# A nanobody against a DUF3010 protein

The target was a DUF3010 family protein from Bacteroidota, or possibly one domain of it. Its site combined loops, strand residues and helices.

Target sequence: MKVIAIDINGSRVIFYAVERLADGSFANITGGFKSITVKDDYDNEEIREFQSTVHSFFDNLNPDRIGVIKRMTKGMFAASPVSFKLEGLIQCYKNRDIEFISPVTLTAHFKKNAFTLAPQFNYQTDAARLAQYLFS

Starting nanobody: EVQLVESGGGLVQPGGSLRLSCAASGGTVDLNAVGWFRQAPGKEREFVAAIFWLEDRTAYADSVKGRFTISADNSKNTAYLQMNSLKPEDTAVYYCAKLLGDVPEDWGQGTLVTVSS

A model of the two together, with the target as the first chain:
Amino acid sequence: MKVIAIDINGSRVIFYAVERLADGSFANITGGFKSITVKDDYDNEEIREFQSTVHSFFDNLNPDRIGVIKRMTKGMFAASPVSFKLEGLIQCYKNRDIEFISPVTLTAHFKKNAFTLAPQFNYQTDAARLAQYLFS
Amino acid sequence: EVQLVESGGGLVQPGGSLRLSCAASGGTVDLNAVGWFRQAPGKEREFVAAIFWLEDRTAYADSVKGRFTISADNSKNTAYLQMNSLKPEDTAVYYCAKLLGDVPEDWGQGTLVTVSS
């Protein structure tokens, strides 16, 4: 079973991909595809390249589940508008539905379950937590 | 585990200033979003300020706007709360927490700020 977890922060999209092996252990299958930053979301070619690159990453891994951490759309904790543009491009992936998991759901889960994955970089921690959740 | 440590609290006169620090220590810690909260004796913990590093964005409670400034030093893995024009009603234990969206996680032990003449 393979999952891809996605954490969107402004114009930066962070990925963490995990496979559960037959012995029940977890393998980090993210490889070099740790994050993408969109520099100019008014550049049509950059936006097309972002979508194509992310959808190819999904196709290459062929995951059983793809999850995105859901973000607030209004209020003082609302995420930036560019992040929702990128989310929409991810959601357009035609070969598997994207699941949206709320922060409240993740926080409640990890009050009852230890986080046991070891992301290579600190900025991947939230994506890695979502990845572990997707196996539950 | 709890990996955030607050420091910089103390006793200060009304109108004075303090700078609080929130530092990550050990382990895997994502400081992309950090919030400061405070709890006065006998009251509920309340939001003070937040910083979202990767989005270059800050938020403040109305009661502290214009007086408090949140900032971060990515090279030190540390967030700061500069508190100016302090008032007796700012007396509280100040906590930092990692934010997942609007949900605070991994509270520190707190640092006491006392504003008294």

Numbering runs sequentially along each chain, without an antibody scheme. All structures and binding effects were computed, and none was measured.

At the outset, the binder's CDR2 met target N9, G10 and the loop around F77. CDR3 reached that loop and the helical residues P103, T107, D126 and R129, while CDR1 lay near target N122. Each variant was built on the working design, the best so far, and compared with it.

## The F77 loop and neighbouring helices

We begin with D30→S, R57→K and D102→R. All told, this variant was predicted to bind more strongly, and it became the working design. In CDR3, R102 kept the aspartate's contacts with target M72 and F77, reached A78 and A79, and hydrogen-bonded to the loop's backbone, which suits a long hydrogen-bond donor. S30 removed a negative charge near target D126, while K57 gave up a backbone bond to target A78. No single mutation could be credited.

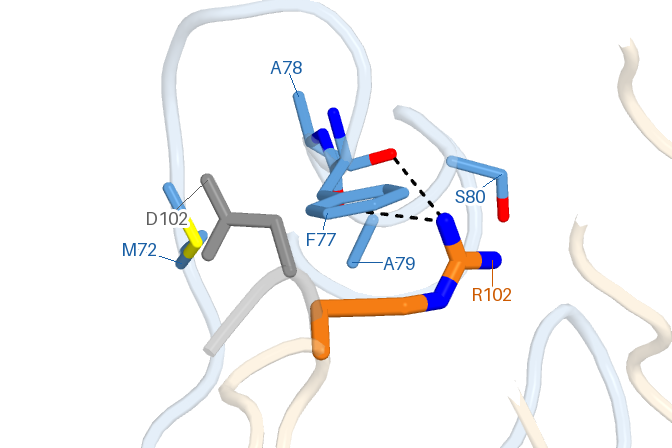
D102→R beside target M72, F77 and A78, with the old binder laid onto the new pose (old side chain gray, new orange, target residues blue). Only one of the repeated predictions is pictured each time, with dashes for its possible hydrogen bonds; only those that persist from model to model count as bonds in the text.

W53→S with E105→D was likely an improvement, and both were carried forward. Neither residue at CDR2 position 53 held the target steadily. The shorter D105 in CDR3 kept a hydrogen bond to target T107 but lost the salt bridge to R129, which now bonded to the backbone of binder T28. These contacts did not clearly explain the gain.

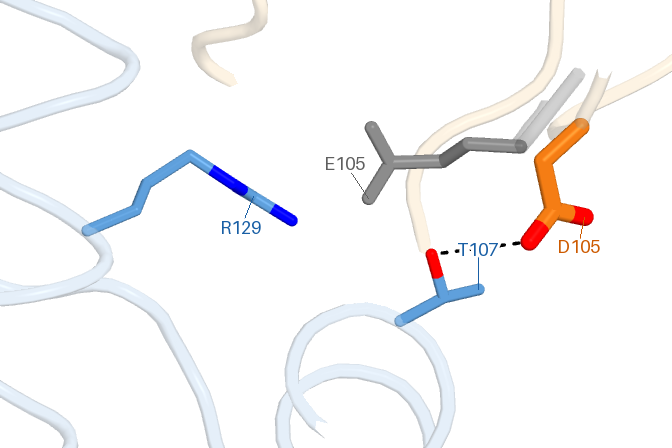
E105→D beside target T107 and R129.

Under S30→N, F52→R, R102→S and D105→E, the modelled interaction was strongly disfavoured. E105 recovered the bridge to target R129, and R52 bonded to the F77 loop's backbone. But S102 touched only target F77, suggesting that these gains could not replace the arginine's reach.

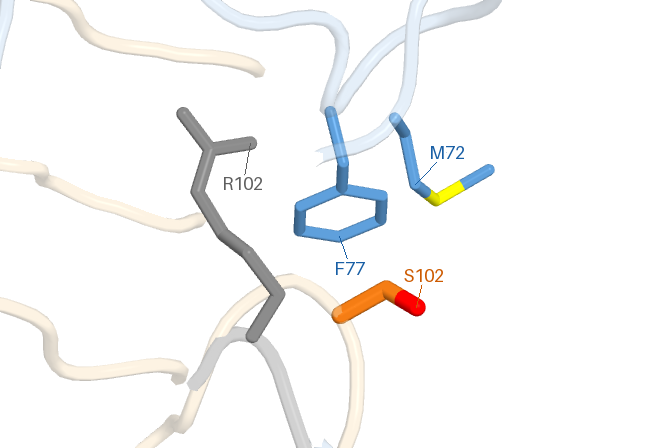
R102→S beside target M72 and F77, with the old binder laid onto the new pose.

With L54→W, G101→W and R102→W, predicted affinity moved sharply downward. The CDR3 tryptophans found target R71 and P103, but the pose shifted. The backbone bond from G101 to target M72 disappeared, as did R102's bond to A78. So much bulk may have prevented a close approach.

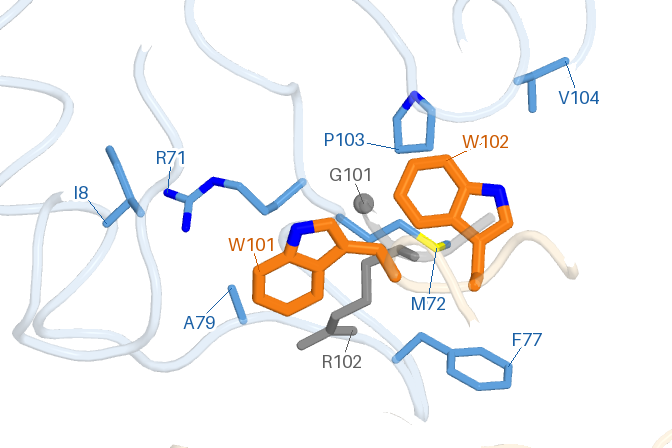
R102→W and G101→W near target R71, M72, F77 and P103, with the old binder laid onto the new pose.

## The flanks of the site

The T28→Y and L54→Y variant was predicted to engage the target less strongly than the working design. Y28 in CDR1 added target A118 and P119 but lost the backbone bond to R129, while Y54 in CDR2 added I14. Binder L100 also left target I69, so the rings may have gained peripheral contact at the centre's expense.

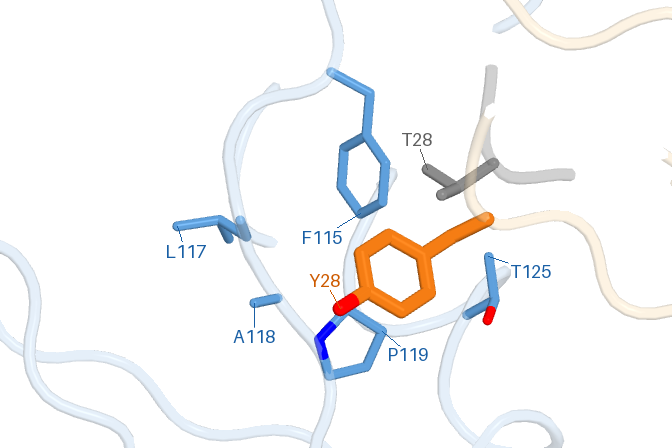
T28→Y near target F115, A118 and P119.

After L54→T, E55→Y, L100→Q and D105→L, predicted affinity was far lower, and no reliable arrangement emerged. L100 in CDR3 had nestled against target I69, P103 and L106, a hydrophobic patch that plausibly suited glutamine poorly. Leucine at 105 could not keep the hydrogen bond to target T107 either.

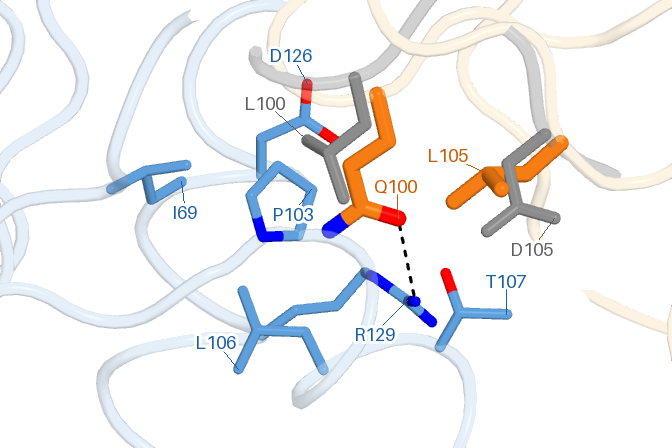
L100→Q and D105→L with target I69, P103, L106 and T107.

Next came A33→S, F52→E, D56→G and D106→V. All told, the variant was expected to bind more strongly, and it became the working design. In CDR2, F52 had only grazed target F77, whereas E52 lay against both F77 and N9. The other mutated positions made little or no contact. Binder E55 gained hydrogen bonds to target G10 and S80, so CDR2 may have settled better as a whole.

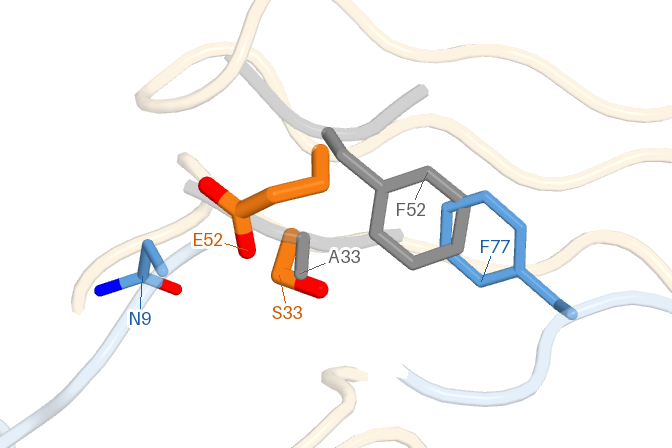
F52→E and A33→S near target N9 and F77.

## CDR2 and CDR3 around N9 and F77

I51→L with K57→W was likely a major setback. In the working design, K57 now rested against target F77 and hydrogen-bonded to S80 and the A78 backbone. Tryptophan kept only the F77 contact. Since I51 had scarcely met the target, losing lysine's bonds was the likelier cause.

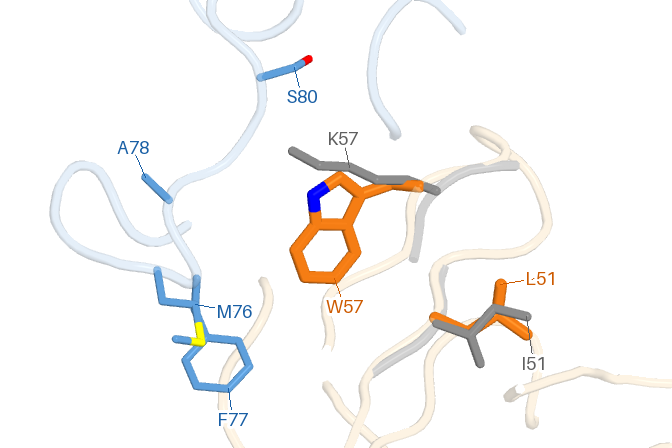
K57→W and I51→L near target F77, A78 and S80.

Under A50→P, I51→P, L54→F and D105→N, the computed interaction was heavily disfavoured, with no dependable placement of the binder. Consecutive prolines may have distorted the start of CDR2, where A50 touched target F77. Neutral asparagine also could not keep the salt bridge that D105 now made with target R129.

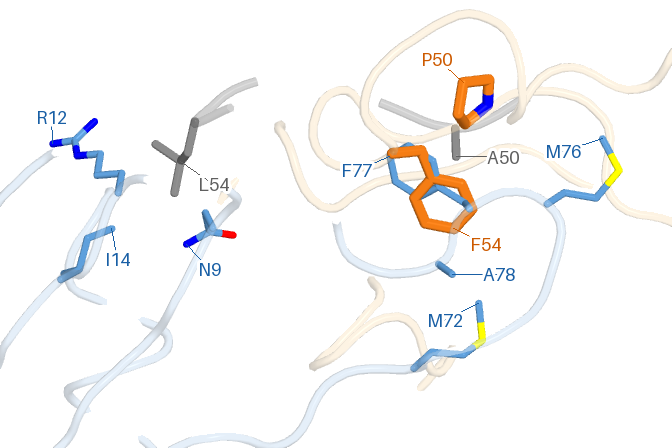
L54→F and A50→P near target N9 and F77, with the variant laid onto the earlier design's pose.

With T28→S, E55→R, L100→Y and R102→F, expected affinity fell steeply, and the binding geometry was uncertain. The mutations reversed the charge of E55, a partner of target G10 and S80, enlarged L100 and removed R102's hydrogen-bonding group. Any of these could have contributed.

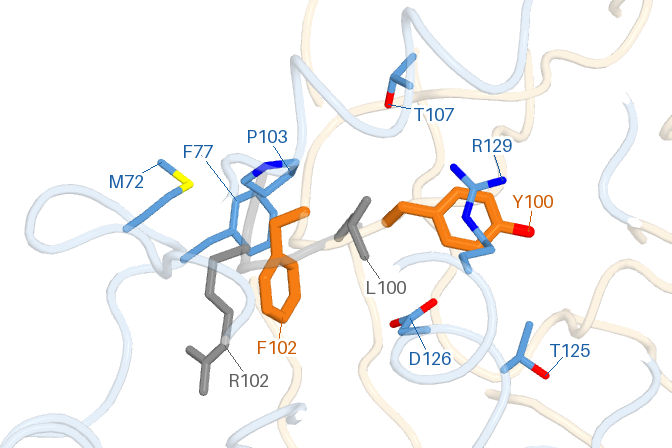
L100→Y and R102→F with target M72, F77 and P103.

The N32→S, L54→P and R102→L variant engaged the target less strongly than the working design, by prediction. L102 still touched target F77, A78 and A79 but lost M72 and the backbone bonds. P54 no longer met target N9 or Y123. Nonpolar contact at 102 apparently could not offset these losses.

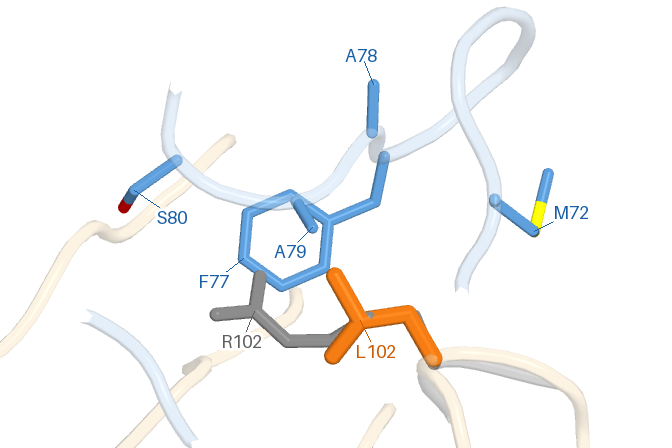
R102→L near target M72, F77, A78 and A79.

After S30→D, K57→R, G101→K and R102→Y, modelled affinity was lower. K101 made a salt bridge to target D7 and hydrogen bonds to I8 and N9. However, the M72 backbone bond vanished, Y102 retained only target F77, R57 missed S80, and D30 put negative charge back near D126. Even an attractive new salt bridge seemed insufficient.

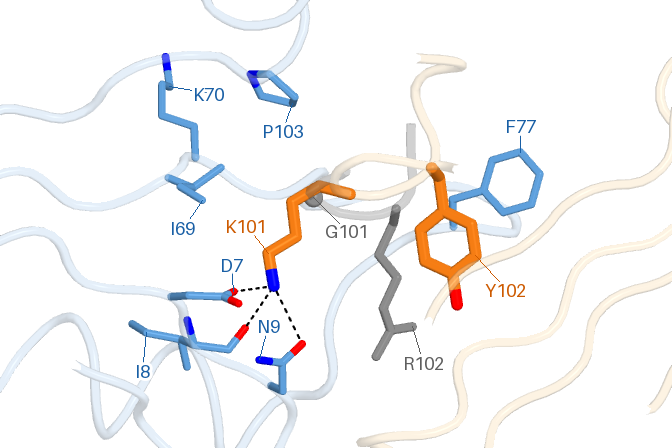
G101→K and R102→Y near target D7, N9 and F77.

Then came A50→I, L54→V and R102→K. All told, this variant was predicted to bind far more weakly, and its position on the target was unresolved. Lysine preserved the charge at 102 but lacked arginine's broad hydrogen-bonding head. Isoleucine might also have crowded target F77.

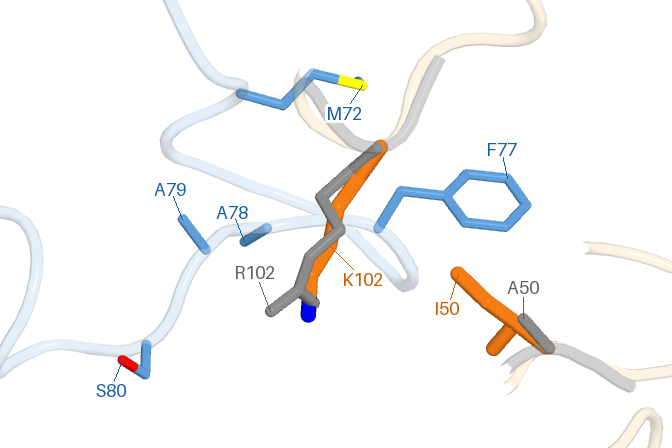
R102→K and A50→I with target M72, F77 and A78.

## Polar contacts across the interface

E52→T with D105→L was likely a setback. L105 lay against target T107 and R129 without aspartate's hydrogen bond or salt bridge, T52 lost target N9, and the pose shifted. The T107 and R129 pair appeared to prefer an acidic partner.

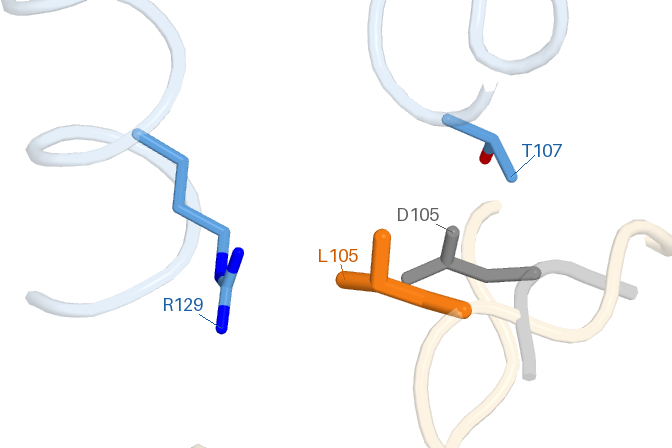
D105→L beside target T107 and R129.

Under E55→L, K57→L and R102→M, the predicted interaction was greatly disfavoured. All three replacements were hydrophobic, and the hydrogen bonds from these positions to target G10, F77, A78 and S80 disappeared. Despite its exposed phenylalanine, this part of the target seemed to need polar partners.

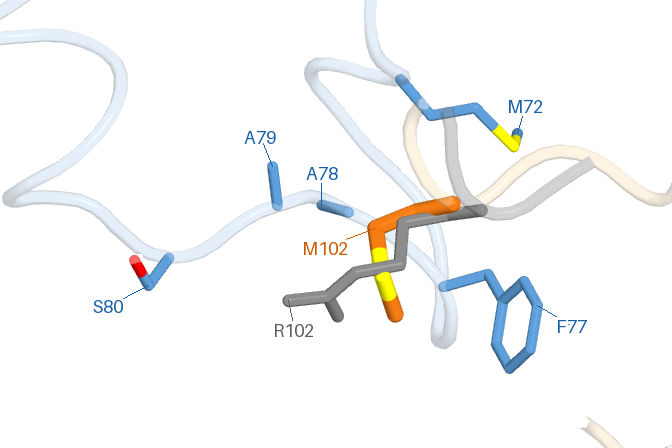
R102→M near target M72, F77, A78 and S80.

With I51→L, L54→I and R102→E, computed affinity moved far downward. E102 bonded to the backbone of target M76 and F77 but lost A78 and A79. I54 lost target Y123, and binder E55 lost its bond to G10. Backbone bonding at 102 was apparently not enough in itself.

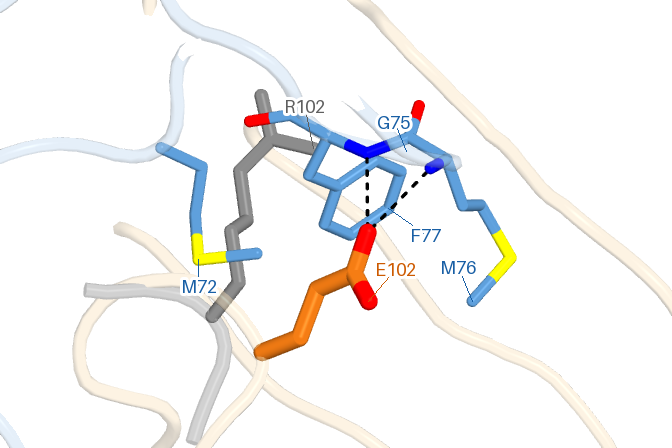
R102→E near target M72, M76 and F77, with the old binder laid onto the new pose.

The N32→V, L100→M and R102→N variant was modelled as engaging the target much less strongly than the working design. M100 preserved leucine's contacts, and N32 in CDR1 had made only faint ones. N102 reached only target M72, making that shortened side chain the main suspect.

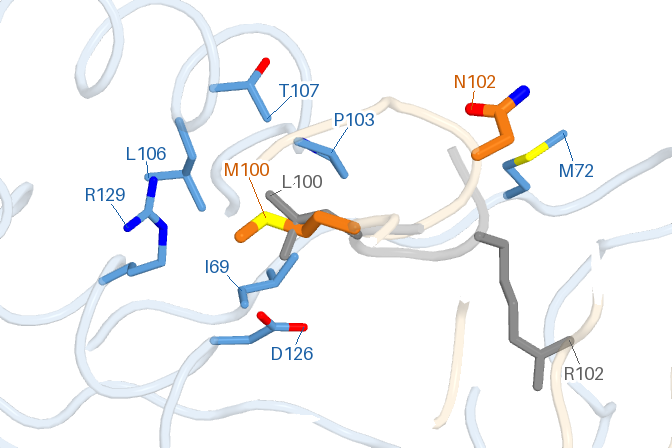
L100→M and R102→N with target I69, M72, P103 and L106.

After N32→Q, A59→S and D105→Y, expected affinity was much lower, and no trustworthy complex was obtained. Tyrosine removed the charge paired with target R129, and serine added polarity beside target F77, though neither change was tested alone.

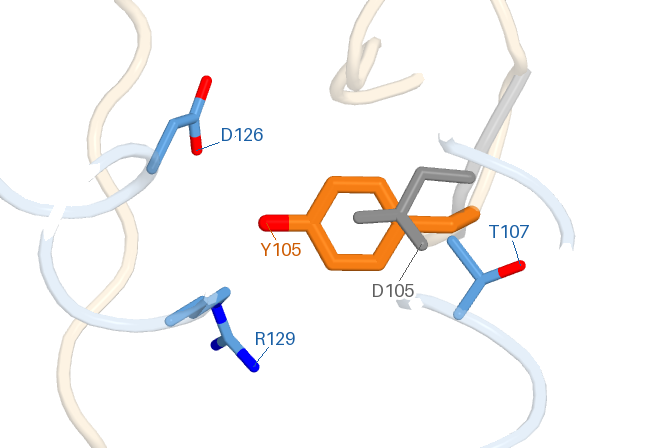
D105→Y with target T107, D126 and R129.

## What the target wants

The best design overall was the one reached with A33→S, F52→E, D56→G and D106→V. It also carried D30→S, W53→S, R57→K, D102→R and E105→D. It was predicted to bind far better than the start, with a confidently modelled interface.

Final nanobody: EVQLVESGGGLVQPGGSLRLSCAASGGTVSLNSVGWFRQAPGKEREFVAAIESLEGKTAYADSVKGRFTISADNSKNTAYLQMNSLKPEDTAVYYCAKLLGRVPDVWGQGTLVTVSS

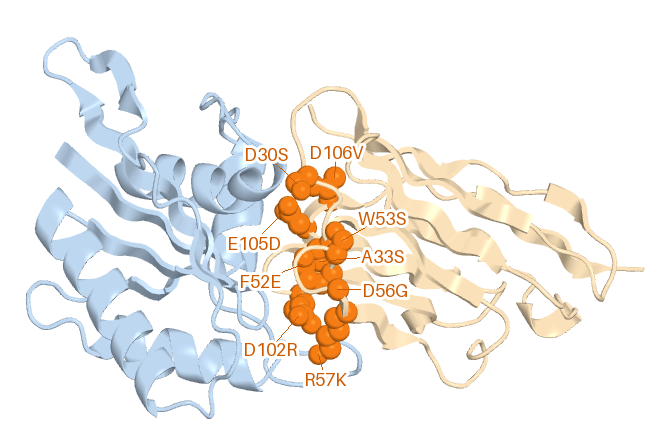
The final complex, target pale blue and binder pale orange, with side chains that differ from the start as orange spheres.

Mutations always came in groups, so individual preferences remained inferences. In CDR3, the predictions favoured arginine at 102, spanning the target's F77 loop and bonding to its backbone. They also favoured glycine at 101 against target M72, leucine at 100 on the hydrophobic patch, and aspartate at 105 facing T107 and R129. Binder K98 paired with target D126 but was never varied.

In CDR2, they favoured small A50 and E52 beside target F77, leucine at 54 between N9 and Y123, and E55 and K57 as hydrogen-bond partners for G10, A78 and S80. In CDR1, they favoured an uncharged serine at 30, away from the repulsion of target D126.

The predictions argued against prolines in CDR2, bulky rings at the CDR3 tip, and hydrophobic replacements for the hydrogen-bonding residues at 55, 57, 102 and 105.